# A nanobody against a four-helix bundle protein

The target was a four-helix bundle protein from Oceanospirillales, possibly one domain of a larger protein.

Target sequence: MRHEQMEVWQRGKRLSVDVYRELHSLRDFGFKDQITRSALSIPSNIAEGFERYTEREKFRFVSIAKGSCGEFATQALIGMEIGYIAEQKGTQWRNEAIQLSRMLGALLNALASGQVKHKS

The binder was a 121-residue nanobody, numbered here sequentially along its chain, as is the target.

Starting design: DVQLQESGGGSVQAGGSLTLSCTASGLDVGLYLMGWYRQAPGKERELIATIFLTFLTKYKDSVQGRFIITRDNTGDNTKSTVTLQMNRLKPEDTAVYYCNTKNLETKEETWGQGTRVTVSS

The predicted pose of the binder on its target:
Amino acid sequence: MRHEQMEVWQRGKRLSVDVYRELHSLRDFGFKDQITRSALSIPSNIAEGFERYTEREKFRFVSIAKGSCGEFATQALIGMEIGYIAEQKGTQWRNEAIQLSRMLGALLNALASGQVKHKS
Amino acid sequence: DVQLQESGGGSVQAGGSLTLSCTASGLDVGLYLMGWYRQAPGKERELIATIFLTFLTKYKDSVQGRFIITRDNTGDNTKSTVTLQMNRLKPEDTAVYYCNTKNLETKEETWGQGTRVTVSS
């Protein structure tokens, strides 16, 4: 599928896998469920956006993915502060989510902007 | 700071082909739109084609189907090479062609020094 060639999707997928593996033994199931859902939402919404036909729908799903980056980054920060997430790992995750958010922001600008659209 | 190296260009007879290349370094490839502009003598600079990532392309109508923009990212996503394959060239394609990068987060642009393309009838 075309989205599988996108770096932002590949990194979002890798982040999600790492979160699931790292938190496998965490016993606070409420926190675990929330943060894994937020991480998974990033690549899932990118994939869904690029299965849509209209630029407006692509924009909508990419916007949701970007919002999930913010949600996940907040949860990673909280997880580090309460001792659920190792500080080195949590810092890596938060930094990755910030970079994914920046890349998704650029993608939203490209989808909405006349900068990538031809003018006759 | 983004650094651009342009190559290609030259002279060709109408109906011929040329390839332009532009390598950008010092960038985060996921944030930068890249493209080509051209300026013929006495005319305003005009956008020819853009590419974001490796697939999100747009073309000026008059070059659609004749020009192909492609982008390849290397160097741990710190370098990007954009290629403009120009086919079925016409005398009206004669211009100086400029590589351009635009940071879609900050809106800052970087321009190449220009590459002359001449198409003889």

The site centered on the target's last helix, where Met103, Ala106, Leu107, Ala110 and Leu111 formed a nonpolar face beside Arg102 and Asn109. Arg2, Met6, Glu7, Phe50 and Glu55 bordered it. The nanobody met this surface mainly with its three binding loops, CDR1, CDR2 and CDR3.

All structures and binding effects described here were computed, and none was measured. Each variant was made from, and compared with, the best design so far, called the working design.

## CDR2 on the helix face

Leu56His, in the binder's CDR2, was predicted to weaken binding greatly. The leucine had packed against target Ala110, whereas the histidine variant had no reliable pose from which to read contacts. A branched, nonpolar side chain may have suited that spot better than a flat, polar ring.

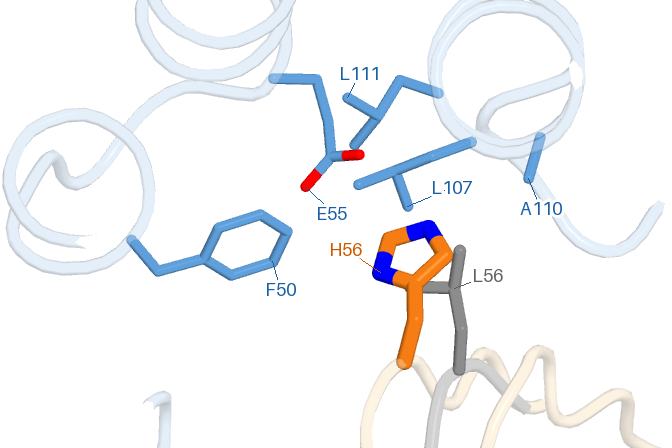
Leu56His near target Leu107, Ala110 and Leu111, with the old side chain in gray, the new one in orange and target residues in blue. These views use one predicted model apiece and draw its polar contacts as dashes; only those that persist from model to model count as bonds in the text.

Leu53Val was strongly disfavored by the calculation. Binder Leu53 had only grazed target Met6 and Leu107, yet with valine the complex could not be modelled with confidence. Such light contacts did not explain so large a loss, though branching closer to the backbone might have disturbed the loop.

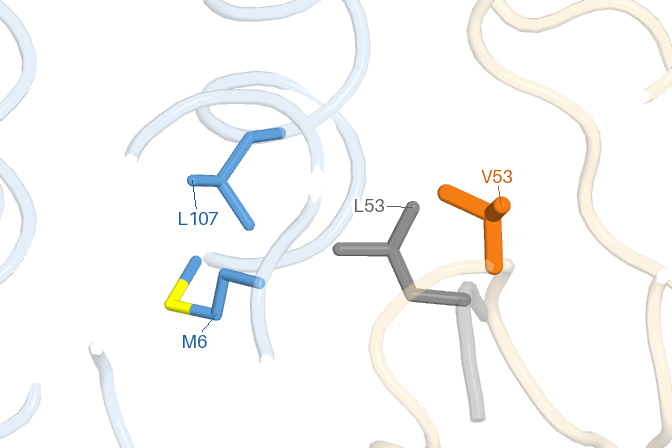
Leu53Val, laid onto the earlier design's pose, beside target Met6 and Leu107.

## CDR3 and target Arg102

Lys102Gln + Glu105Asp was predicted to strengthen binding and became the working design. Binder position 102 had no steady target contact as either lysine or glutamine. Binder Asp105 kept the salt bridge that glutamate had made with target Arg102 and also packed against that arginine. The pose shifted, so that binder Leu104 gained packing on target Asn109 while binder Leu56 loosened its hold on Ala110. Because the substitutions came together, neither could be credited alone.

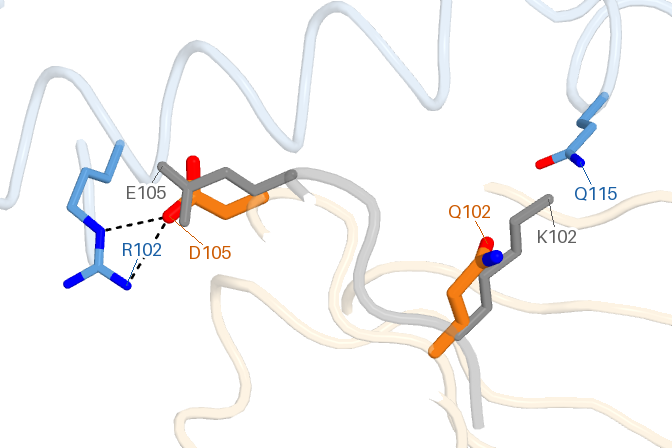
Lys102Gln + Glu105Asp, shown with target Arg102 and Gln115.

## Along the CDR2 loop

With Phe52Ile + Leu53Lys, predicted binding weakened sharply. Binder Phe52 had covered target Ala106, Leu107 and Ala110, with Leu53 brushing Met6 and Leu107, and the variant lost any dependable placement. Alanines leave shallow hollows on a helix that a broad ring can cover well. Losing that ring, bringing a charge near nonpolar residues, or both could have been responsible.

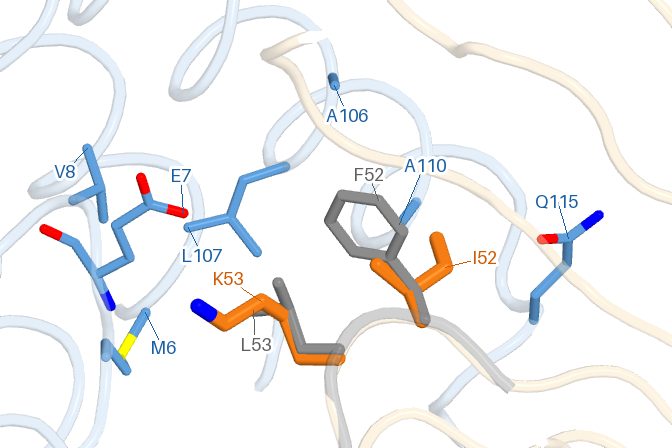
Phe52Ile + Leu53Lys, laid onto the earlier design's pose, near target Met6, Ala106, Leu107 and Ala110.

The calculation also heavily disfavored Leu56Asn + Lys58Tyr. Binder Leu56 now only skimmed target Leu107 and Ala110, and binder Lys58 lay loosely along Ser113, Gly114, Gln115 and His118. No trustworthy pose emerged for the variant. The sparse original contacts said little about why, and the two substitutions' effects could not be separated.

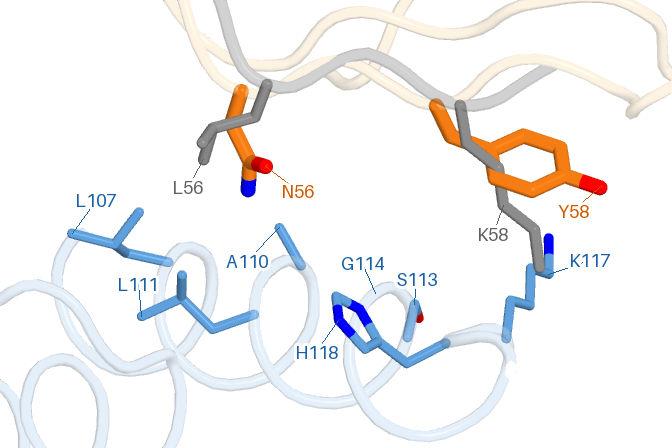
Leu56Asn + Lys58Tyr, shown with target Leu107, Ala110, Ser113, Gly114 and His118.

Phe55Leu + Leu56Asp was predicted to make binding much weaker. Binder Phe55 had packed against target Arg2, Met6 and Phe50, a good setting for an aromatic ring, while Leu56 had lightly touched Leu107 and Ala110. The new arrangement was too uncertain to interpret. Leucine may have filled the ring's space poorly, and aspartate may have been costly to shield from water beside the nonpolar helix face.

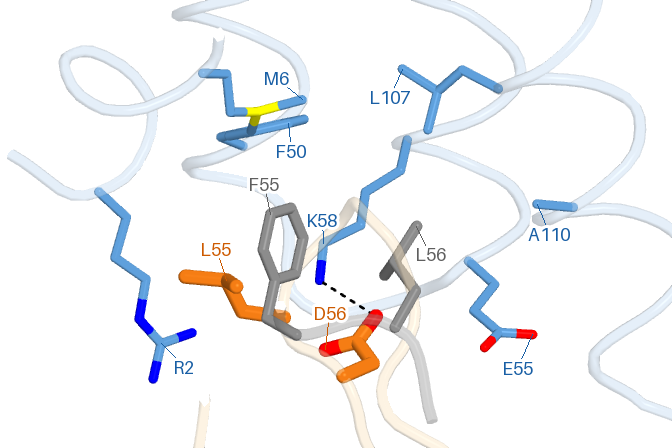
Phe55Leu + Leu56Asp, shown with target Arg2, Met6, Phe50, Leu107 and Ala110.

## The loops around target Ala106 and Ala110

Leu104Tyr, in CDR3, brought a large predicted loss of binding. Binder Leu104 had packed on target Ala106, Asn109 and Ala110 and made a backbone hydrogen bond to Asn109. With tyrosine, no pose was convincing. A rigid ring with a polar atom may have fitted badly where the loop ran so close to the helix.

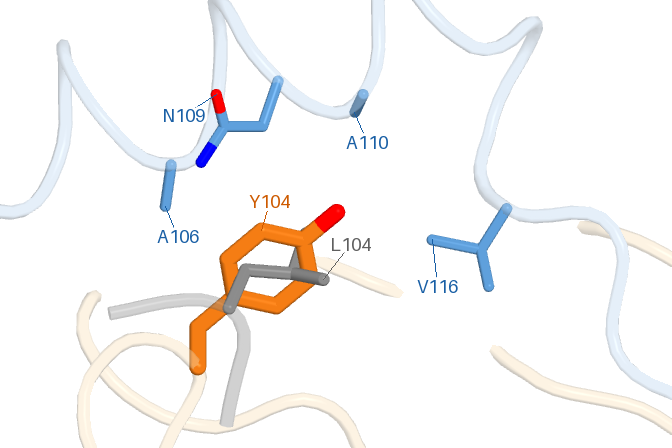
Leu104Tyr beside target Ala106, Asn109 and Ala110.

Leu56Phe, back in CDR2, was strongly disfavored as well. The leucine's light contact with target Leu107 and Ala110 gave way to a complex with no reliable geometry. Since phenylalanine is also nonpolar, this suggested that size and shape mattered at binder position 56, beyond hydrophobicity alone.

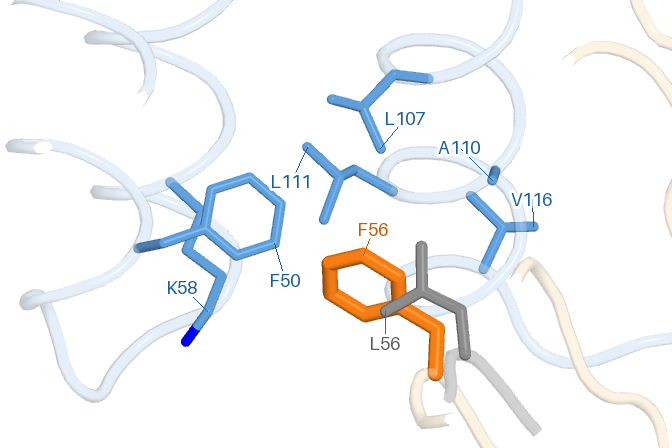
Leu56Phe near target Phe50, Leu107, Ala110 and Leu111.

For Thr54Glu + Leu104His, the calculation predicted far weaker binding. Binder Thr54 had made no steady target contact, whereas Leu104 had rested on Ala106, Asn109 and Ala110. The variant could not be placed with confidence. The result agreed with the idea that position 104 accommodated rings poorly, although the new charge at position 54 may have contributed.

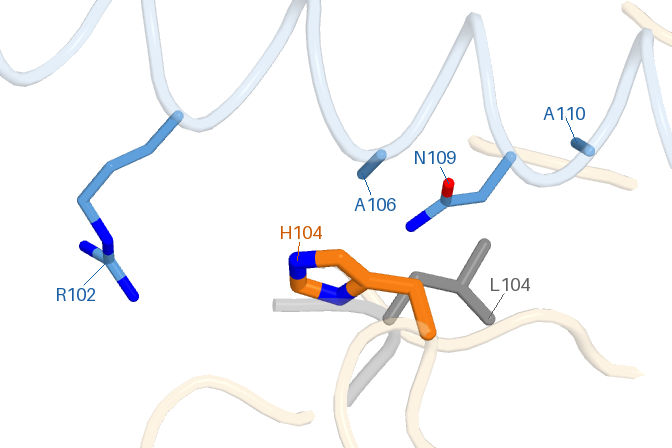
The Leu104His substitution, shown with target Arg102, Ala106, Asn109 and Ala110.

## CDR1 and the edges of the site

Leu33Tyr, in CDR1, was predicted to weaken binding severely. Binder Leu33 had no steady contact with the target, and the tyrosine variant had no credible pose, so contacts offered no explanation. One possibility was that the larger side chain crowded the neighboring loops.

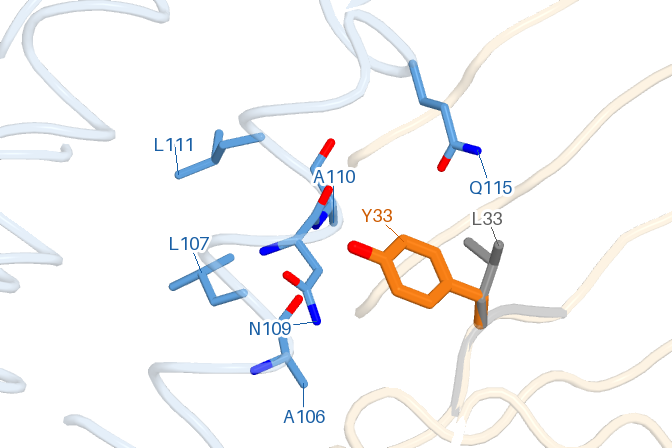
Leu33Tyr, laid onto the earlier design's pose, near target Ala106, Leu107, Asn109 and Ala110.

Tyr59Glu left predicted binding about the same and was not carried forward. Binder Tyr59 had lacked any steady target contact, while the glutamate formed a salt bridge with target Lys119. In a shifted pose, binder Thr50 hydrogen-bonded to the backbone of target Gln115, Leu56 packed on His118, and Thr57 made a backbone-to-backbone hydrogen bond with Lys117. Binder Leu104, however, lost its packing on Asn109. Contacts with the target's tail may have been worth little if that tail was flexible, or the lost packing may have offset them.

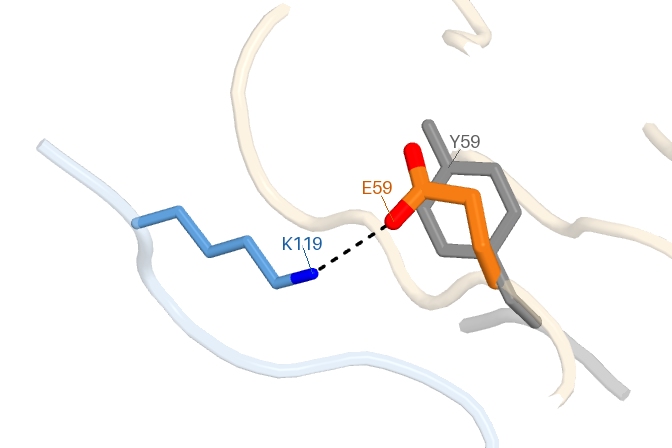
Tyr59Glu beside target Lys119.

Gly30His + Leu31Phe was favored by the calculation and became the new working design. Binder Gly30, with no side chain, had scarcely reached target Met103 and Ala106. Histidine hydrogen-bonded to target Glu7 and packed against both Glu7 and Met103. Binder Phe31 packed on Arg102 and Met103, as the leucine had. Histidine can offer a hydrogen bond and a flat packing surface at once, which plausibly suited this boundary between acidic and nonpolar residues. The pose also shifted, however, and neither substitution was tested alone.

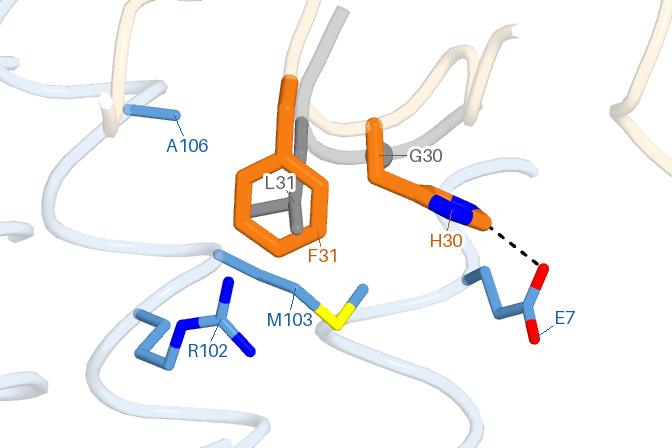
Gly30His + Leu31Phe, shown with target Glu7, Arg102, Met103 and Ala106.

## CDR2 at the end of the helix

Leu56His + Lys58Asn was predicted to weaken binding. In the working design's shifted pose, binder Leu56 packed on target Leu111, while binder Lys58 formed a salt bridge with Glu55 and hydrogen bonds to the backbone of Ala110 and Leu111. His56 kept the Leu111 packing and added a hydrogen bond to Glu55, but Asn58 merely brushed Gly114.

The end of a helix exposes backbone carbonyls that suit a long, positively charged side chain, so losing the lysine probably mattered. Still, histidine at position 56 had been disfavored on its own in the starting design and could have shared the responsibility.

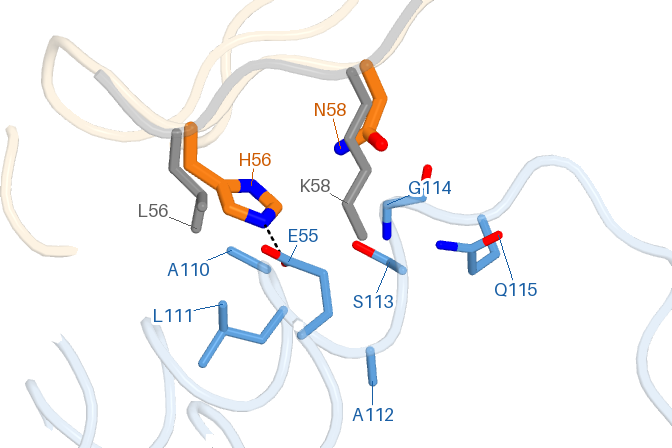
Leu56His + Lys58Asn, shown with target Glu55, Ala110, Leu111 and Gly114.

## The charged side chains of CDR3

Asp105Glu was predicted to strengthen binding, and the working design took back the glutamate it had started with. Both acids formed a salt bridge with target Arg102, so the contacts did not explain the gain. Glutamate's extra length may have allowed a more relaxed geometry in this pose. The result also hinted that Lys102Gln had driven the earlier CDR3 improvement, although CDR1 and the pose had changed in between.

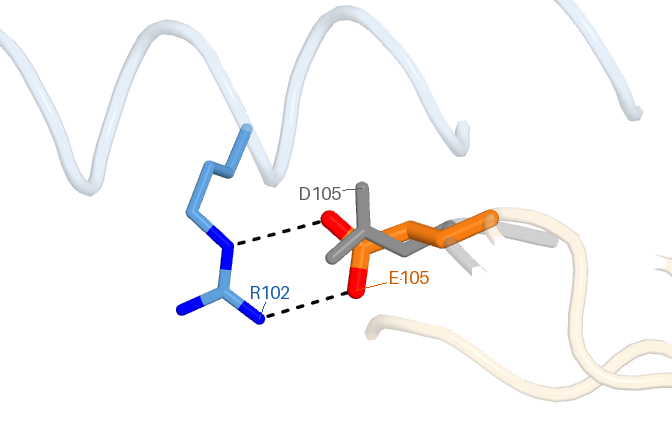
Asp105Glu beside target Arg102.

Glu108Lys made no appreciable difference to predicted binding and was not kept. Neither side chain at binder position 108 had steady contact with the target, which probably explained why reversing the charge mattered so little.

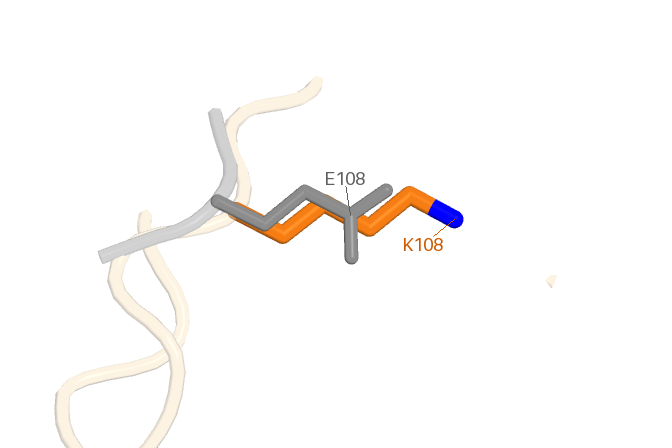
Glu108Lys, with no target residue close enough to be drawn.

## What the target wants from a binder

The best design overall carried Gly30His + Leu31Phe + Lys102Gln. It had a confidently modelled interface and was predicted to bind far more strongly than the starting design.

Final design: DVQLQESGGGSVQAGGSLTLSCTASGLDVHFYLMGWYRQAPGKERELIATIFLTFLTKYKDSVQGRFIITRDNTGDNTKSTVTLQMNRLKPEDTAVYYCNTQNLETKEETWGQGTRVTVSS

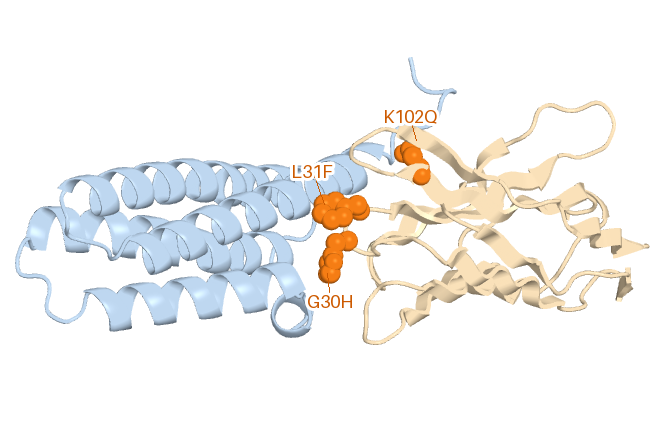
The final complex, with the target in pale blue, the binder in pale orange and the side chains that differ from the start as orange spheres.

The predictions favored closely fitted nonpolar side chains over the helix face. Binder Phe52 covered target Ala106, Leu107 and Ala110, and Phe55 met Arg2, Met6 and Phe50, though both rings were replaced only in paired substitutions. Leucine was preferred at binder position 56, against target Leu111, and at 104, against Ala106, Asn109 and Ala110.

Around that core, the calculation favored complementary partners: binder His30 with Phe31 by target Glu7, Arg102 and Met103, a long acid at binder 105 for Arg102, and lysine at binder 58 for Glu55 and the helix end. Binder Asn77, never varied, also hydrogen-bonded to Glu7, and glutamine was retained at binder 102 without steady target contact.

The predictions argued against rings or polar side chains at binder positions 56 and 104, and against assuming that residues with little contact, such as Leu33 and Leu53, were free to change. Reaching for the target's tail or reversing a distant charge brought no predicted benefit.